Minibinder variants against an HK97 gp10 family phage protein

The target was an HK97 gp10 family phage protein from Oscillospiraceae.

Target sequence: MSETIPVDGLADAISETLRQYSDDVMDGIKKAEDITAKECKGNLTAASPVGATGKYQKGWKVTVTANTPLKKYTVIHNRQAGLTHLLENGHATRNGGRARAFPHIKPNEEKANAAFETRVEEIIRNGH

Starting binder: KKKKKYLMIFLNLEDGVLGVIAVKVEVDDDDDDDDDEEEVKKAAEKAEKDEEVKKKLEEAAKLGKKFKKLLLEKAAKKLKQ

Backbone model:
């Protein structure tokens, strides 16, 4: 019957263990996010069409836009930002035809999503 | 108006969000090709309000809640050894 009264001490020990486990897992997940973003940038670079200057292919960047104890947001974007949508979806040309769509972002979104989820699941299973 | 695409990785344990989403952002055509960090932050904030992105975040929220539950279960097992 003392369990309910000493619960403060036991609850504190349980809470501290959960906090340590959650901190370790969150740190691991944040690192996995960085790895996933770097991998995605590399995959986008490899999958991007190469123009005369190579600016688009070389233009992929990773920017962390939020990073708090329970949150991390990361954006993969291109310095040639206006080209991203046009190349992915195609566009009308000046000769009355249409430049062909060149999907490179959507396949790499799917790949990055699967990789991130796999990494996170492993971290949760292992505790780090 | 010009359109651009970002790939965003969301991790938010408080809201149970976890996932990678491509988002479309419309910007004025007076922008040059180069984005800076502040411009990307503004676009990310705008994308969070986009209804299509909200749907994808709701799906990610369900997945994130599943992982949060699994996290708690694994932590409880470690306490028992």
């Amino acid at each position: 019957m003392s369990e309910t009264i000493p619960v403060d001490g036991l609850a504190d020990a349980i809470s501290e263990t959960l906090r340590q486990y959650s901190d370790d897992v969150m740190d691991g997940i944040k690192k996995a996010e960085d790895i996933t973003a770097k991998e995605c940038k590399g995959n986008l670079t490899a999958a991007s069409p190469v123009g005369a200057t190579g600016k688009y292919q070389k233009g992929w960047k990773v920017t962390v836009t939020a990073n708090t104890p329970l949150k991390k947001y990361t954006v993969i974007h291109n310095r040639q930002a206006g080209l991203t949508h046009l190349l992915e979806n195609g566009h009308a040309t000046r000769n009355g035809g249409r430049a062909r769509a060149f999907p490179h972002i959507k396949p790499n979104e799917e790949k990055a999503n699967a990789a991130f989820e796999t990494r996170v699941e492993e971290i949760i299973r292992n505790g780090h | 108006k010009k359109k651009k695409k970002y790939l965003m990785i969301f991790l938010n344990l408080e809201d149970g969000v976890l996932g990678v989403i491509a988002v479309k952002v419309e910007v004025d055509d007076d922008d040059d090709d180069d984005d800076d960090e502040e411009e990307v932050k503004k676009a990310a904030e705008k994308a969070e309000k986009d209804e299509e992105v909200k749907k994808k975040l709701e799906e990610a929220a369900k997945l994130g809640k599943k992982f949060k539950k699994l996290l708690l279960e694994k932590a409880a097992k470690k306490l028992k050894q």

All structures and binding outcomes here are computed predictions, with no laboratory measurements behind them.

1. In the L63N+F67I variant, the predicted interaction with the target was weakened. In the binder's second helix, N63 replaced a leucine contact with target E117 by a hydrogen bond, while I67 kept target I124 and added V120. The contacts alone did not explain the decline, though both swaps reduced nonpolar surface. The starting binder remained the working design.

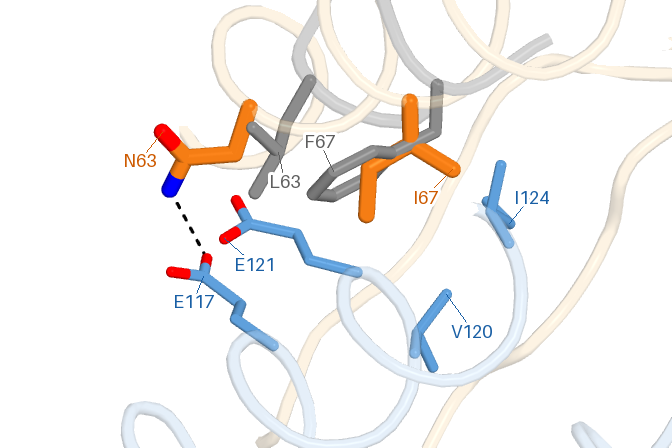
L63N+F67I near target E117, V120, E121 and I124, with old side chains gray, new ones orange and target residues blue. Here and below, any dashes link polar atoms that lie close in one sampled model; the text follows the consensus of the predictions, so the two can differ.

2. Consequence of I9K+I21L: greatly weakened predicted binding. I9, in the binder's first strand, had sat among target E33, T36, A37, I76 and F116 and paired its backbone with T74, whereas second-strand I21 only grazed target E109. The variant could not be placed reliably and was dropped. Putting a charge into a largely nonpolar pocket was the likelier cause, though neither swap was tested alone.

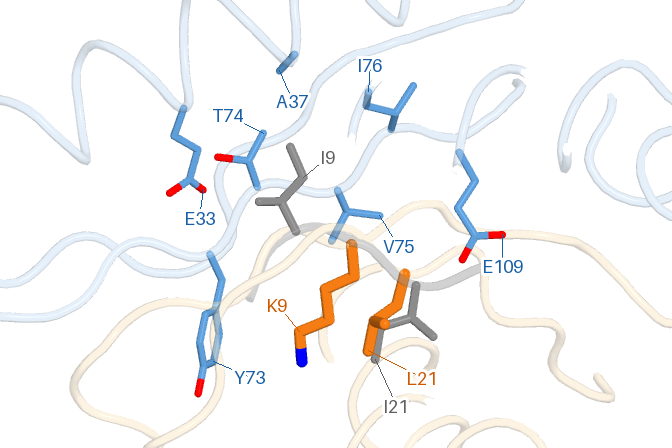
I9K+I21L with target E33, A37, T74, I76 and E109.

3. G19P+V40A was evaluated for its effect on predicted binding, and the call was unfavorable. In the binder's first helix, the smaller A40 kept target V75 and H77 but lost T63. P19 made no lasting contact, and its second-strand neighbor L18 lost target F116 and V120. Proline lacks a backbone NH and may have distorted that strand. Neither swap was kept.

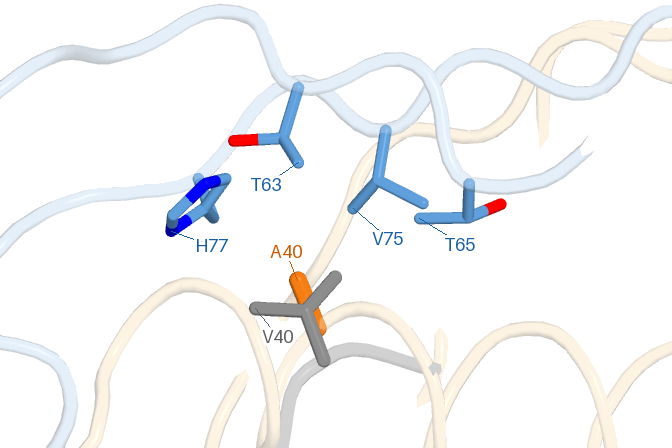
V40A beside target T63, T65, V75 and H77.

4. L18I+K74M — predicted call: better. In the binder's second helix, K74 had touched only target Y21, while M74 also reached I124 and R125. Nearby, binder F67 gained target E117 and binder L70 gained target R125. Second-strand I18 kept target F116 but lost V120. An uncharged, flexible methionine plausibly suited this partly nonpolar surface, although its contribution was not isolated. Both swaps entered the working design.

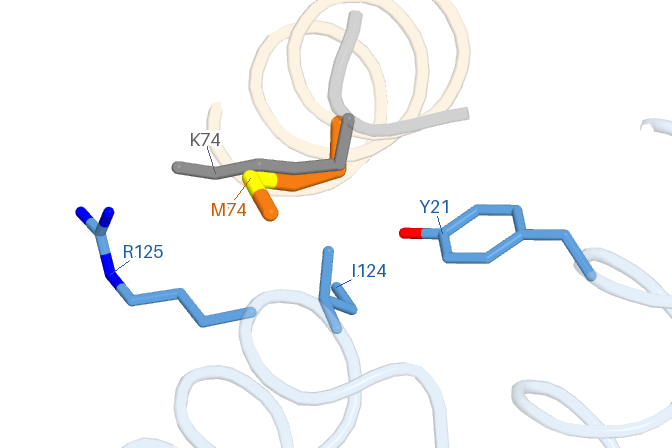
K74M with target Y21, I124 and R125.

5. A22Y+L70S was entered as a large predicted regression from the working design. Binder L70, in the second helix, had rested against target I124 and R125; the small, polar serine only brushed I124. Second-strand Y22 kept its backbone hydrogen bond to target E109 and reached T84 and I105, while binder K5 lost its bond to target T84. Both lost helix packing and crowding by tyrosine may have mattered. The variant was discarded.

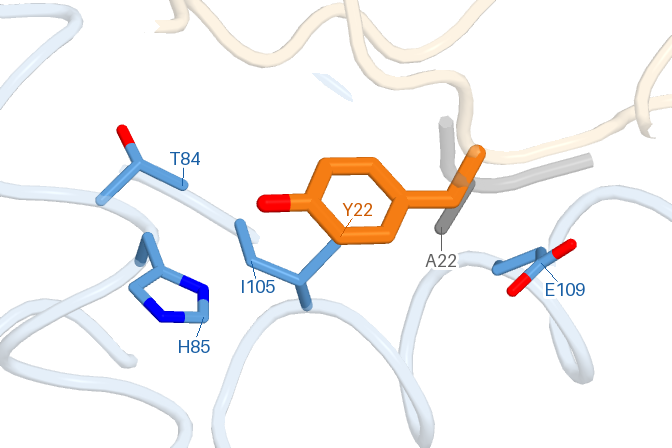
A22Y near target T84, H85, I105 and E109.

6. In the L13N+L70E variant, the modelled interaction was greatly weakened. In the loop after the binder's first strand, N13 kept target M26 and the backbone bond to target L70, but lost leucine's packing against the latter. Binder E70 had no stable partner, and binder F67 lost target E117 and V120. Making two nonpolar contact residues polar probably loosened both patches. The working design was unchanged.

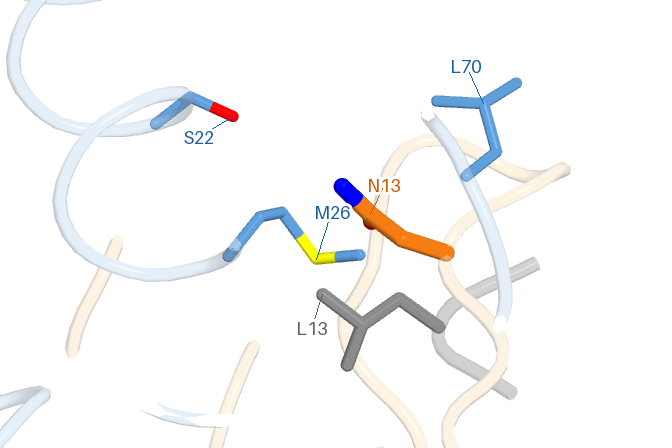
L13N beside target S22, M26 and L70.

7. Consequence of E37D+F67Q: much weaker predicted binding. In the binder's first helix, D37 added a salt bridge to target K61 and a hydrogen bond to T63. In the second helix, F67 had spanned target E117, V120, E121 and I124, but Q67 reached only V120 and I124. Losing the broad aromatic face apparently outweighed the new polar bonds, and the pair was dropped.

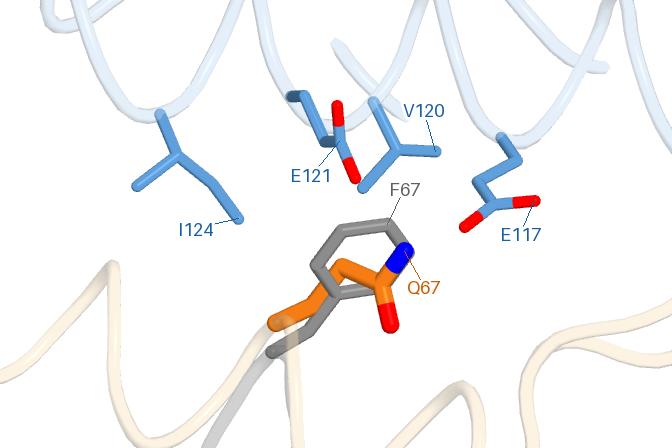
F67Q with target E117, V120, E121 and I124.

8. L7F+L79R was evaluated for predicted binding, and the call was unfavorable. First-strand L7 had paired its backbone with target I76 and nestled against I76, I105 and E109. F7 gave these up for target V75 and H77, suggesting that the ring did not fit the original site. In the binder's second helix, R79 kept target I14 but lost T17 and L18. Neither swap was carried forward.

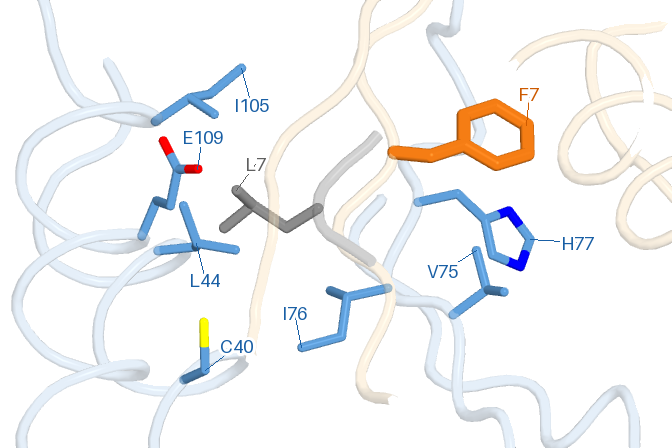
L7F among target V75, I76, H77, I105 and E109.

9. E14D+D34G — predicted call: no appreciable difference. Both swaps lay in binder loops. The shorter D14 still touched target L70, while G34 gave up a salt bridge with target R79. That ion pair seemed to contribute little, as is common where water competes for charged groups. The working design stayed as it was.

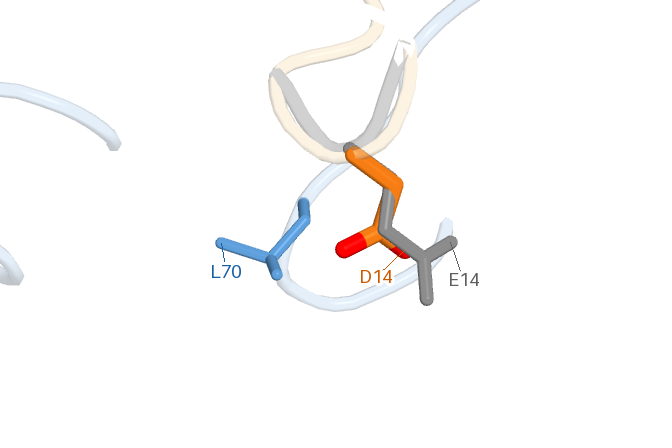
E14D next to target L70.

10. V20L+L71N was entered as a predicted regression from the working design. Second-strand V20 had fitted against target A112, N113 and F116; the longer leucine kept the backbone bond to N113 but leaned on E109 instead. Second-helix N71 hydrogen-bonded to the backbone of target Q20 and kept Y21, but lost the nonpolar V25 and I124. The binder shifted on the target, perhaps from poorer fit at either site, and the variant was set aside.

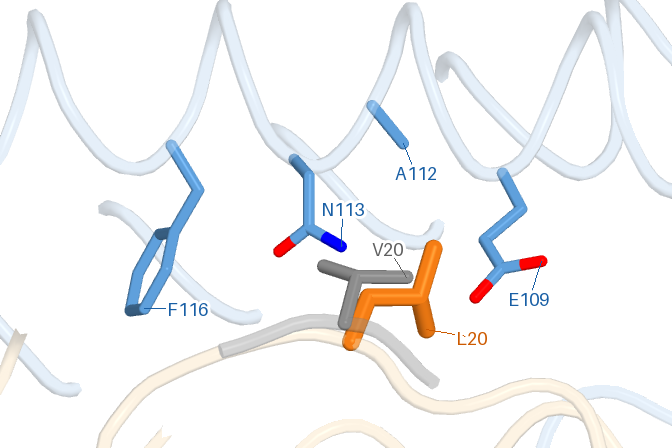
V20L near target E109, A112, N113 and F116.

11. In the A22R+V40I variant, the predicted interaction was weakened. Second-strand R22 gained a salt bridge to target E109 and touched I105 and K106, while first-helix I40 lost target T63. Binder K5 again lost its bond to target T84 as the N-terminal contacts rearranged. As with tyrosine, a large residue at binder position 22 may have displaced the first strand. Both swaps were dropped.

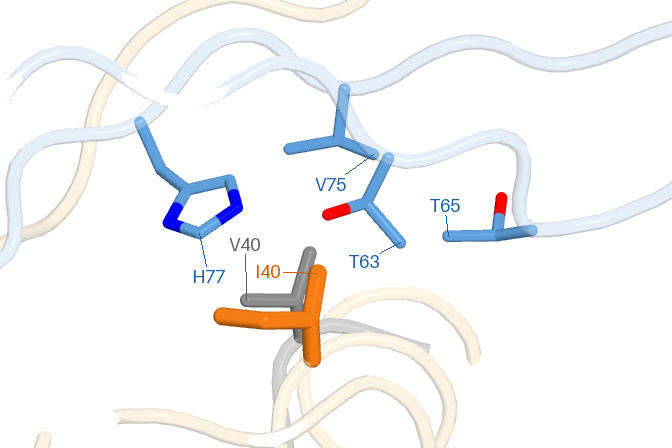
V40I beside target T63, T65, V75 and H77.

12. Consequence of G19V+A22Y: weakened predicted binding. In the binder's second strand, V19 only skimmed target N113, adding nothing evident over glycine. Y22 again lay against target T84 and I105. Binder K5 gained a hydrogen bond to target H85 but lost its T84 bond and E88 contact, consistent with the same crowding. The variant was not kept.

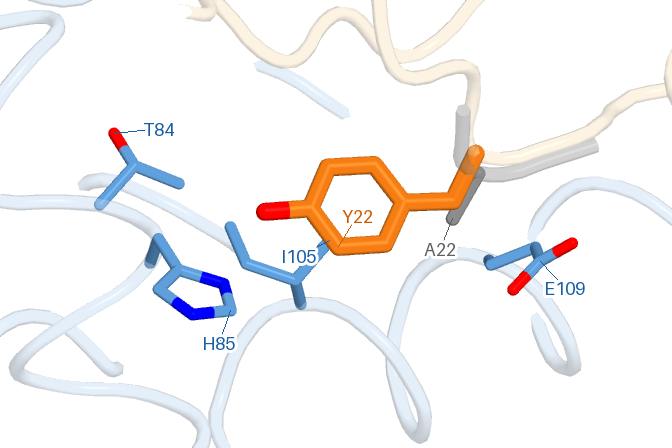
A22Y with target T84, H85, I105 and E109.

13. L71M+L79A was evaluated for predicted binding, and the call was favorable. In the binder's second helix, M71 held target V25 and I124 but lost Y21. A79 only grazed target T17, where leucine had met I14, T17 and L18. Binder V40 also lost target T63. These thinner contacts did not explain the gain, although methionine, unlike asparagine, kept position 71 nonpolar. Both swaps joined L18I+K74M in the working design.

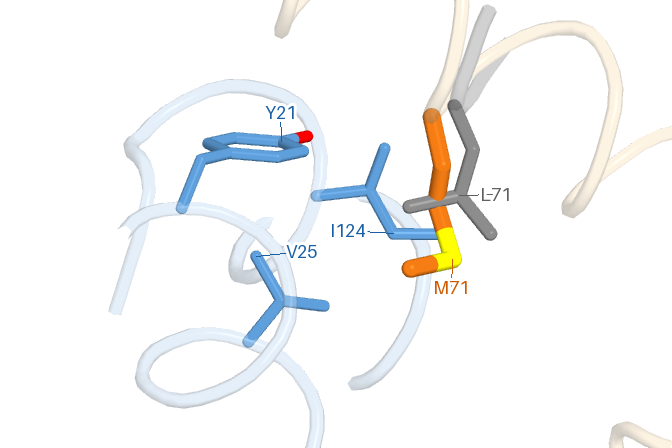
L71M near target Y21, V25 and I124.

14. M8L+D31E — predicted call: worse. Binder loop position 31 had no persistent target contact before or after. First-strand M8 had touched target V75, but L8 bonded to the backbone of target I76 and met I105 and E109, previously the partners of binder L7. Binder K4, K5 and Y6 likewise took over their preceding neighbors' contacts, suggesting that the strand had slipped by one residue. The pair was discarded.

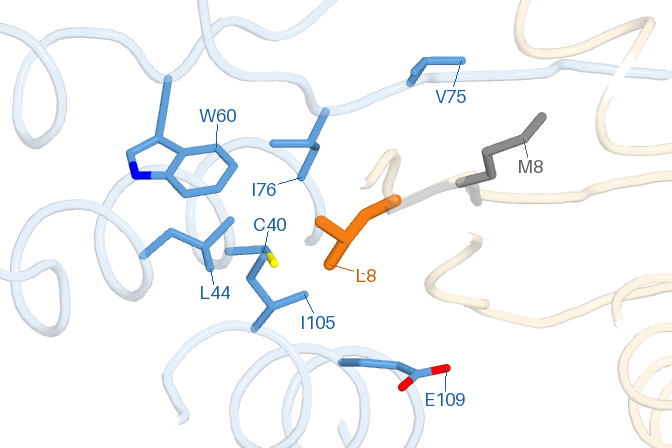
M8L among target V75, I76, I105 and E109.

15. L13F+I18P was entered as a large predicted regression from the working design. Binder loop residue F13 kept target M26 but lost both packing and backbone pairing with target L70. Second-strand I18 had touched target F116 and V120 in the working design; P18 merely brushed I29. A bulkier loop residue and a proline in the strand may both have disturbed the hairpin. Neither was retained.

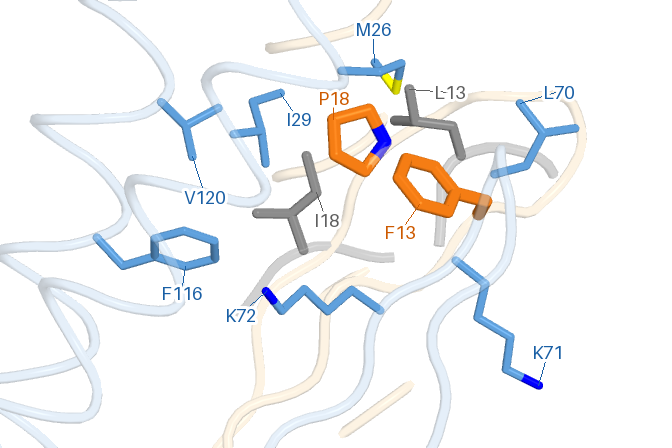
L13F+I18P with target M26, I29, L70, F116 and V120.

16. In the K5Y+Y6L variant, the predicted interaction was roughly preserved. In the binder's first strand, Y5 kept lysine's contacts and added packing against target T84 and a hydrogen bond to N89. Binder L6 kept target V75 but lost H77. Gaining a ring at one position may have offset losing it at the next. The working design was unchanged.

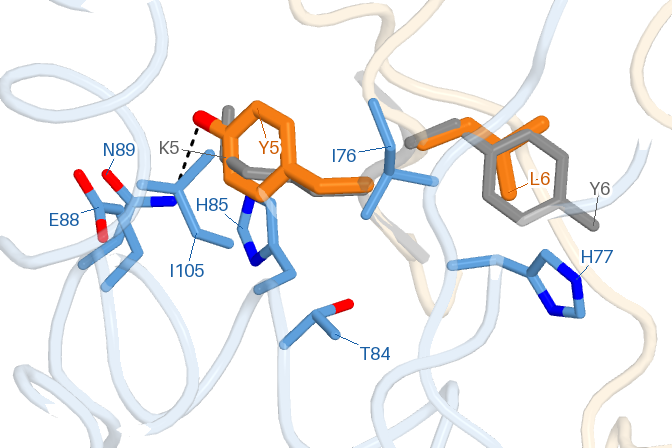
K5Y+Y6L near target H77, T84, H85, E88, N89 and I105.

17. Consequence of L11I+A75L: weakened predicted binding. First-strand I11 kept target M26, I29 and the backbone bond to K72, but traded packing against K30 and K72 for F116. Binder M8 lost target V75, while second-helix L75 added target L18 to its Y21 contact. Isoleucine branches closer to the backbone and may have fitted less well, though the contacts did not settle the cause. The variant was dropped.

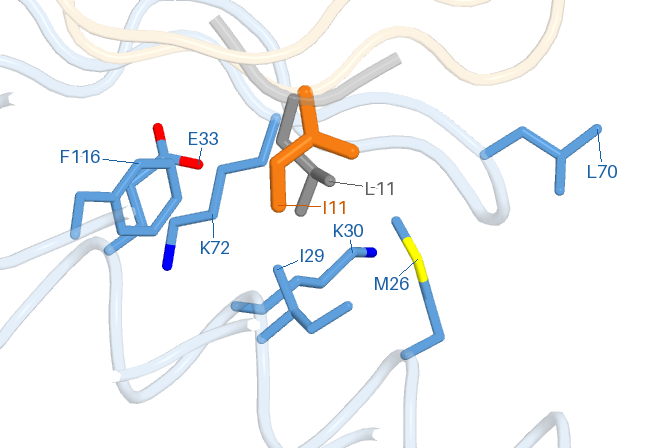
L11I among target M26, I29, K30, K72 and F116.

The best design overall was variant 13, which carried L18I+L71M+K74M+L79A and was predicted to bind far better than the starting binder.

Final sequence: KKKKKYLMIFLNLEDGVIGVIAVKVEVDDDDDDDDDEEEVKKAAEKAEKDEEVKKKLEEAAKLGKKFKKLMLEMAAKKAKQ

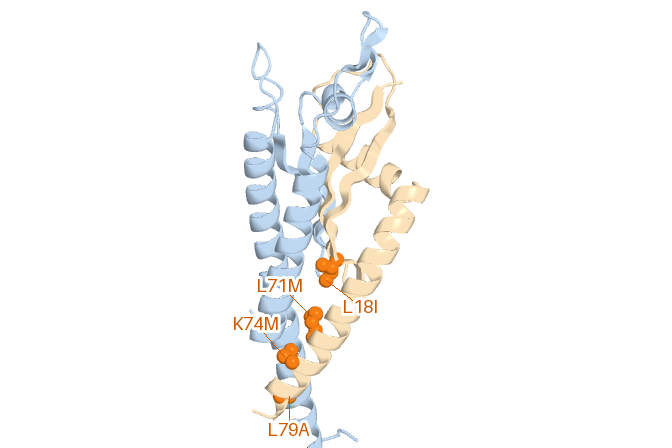
The final complex, with the target pale blue, the binder pale orange and the side chains changed from the start as orange spheres.

The predictions favored a binder whose first strand and following loop paired with the backbone of target I76, T74, K72 and L70, through aliphatic L7, I9, L11 and L13. The backbone bond from binder K5 to target T84 was missing in many poorer variants. On the binder's second strand, the favored pattern was branched nonpolar residues at 18 and 20 against target F116, with glycine at 19 and a small alanine at 22. On its second helix, aromatic F67 and nonpolar L70, M71 and M74 gathered around target I124. Binder positions 5, 6, 14 and 34 tolerated the swaps tried, and 79 needed no large side chain.

Because swaps came in pairs, preferences at single positions remained inferences. The predictions disfavored charge at binder position 9, polar residues at 13, 67, 70 and 71, proline in the second strand, added bulk at 7, 13, 20 and 22, and even conservative swaps at 8 and 11. They generally favored keeping strand alignment and nonpolar packing over adding hydrogen bonds or salt bridges.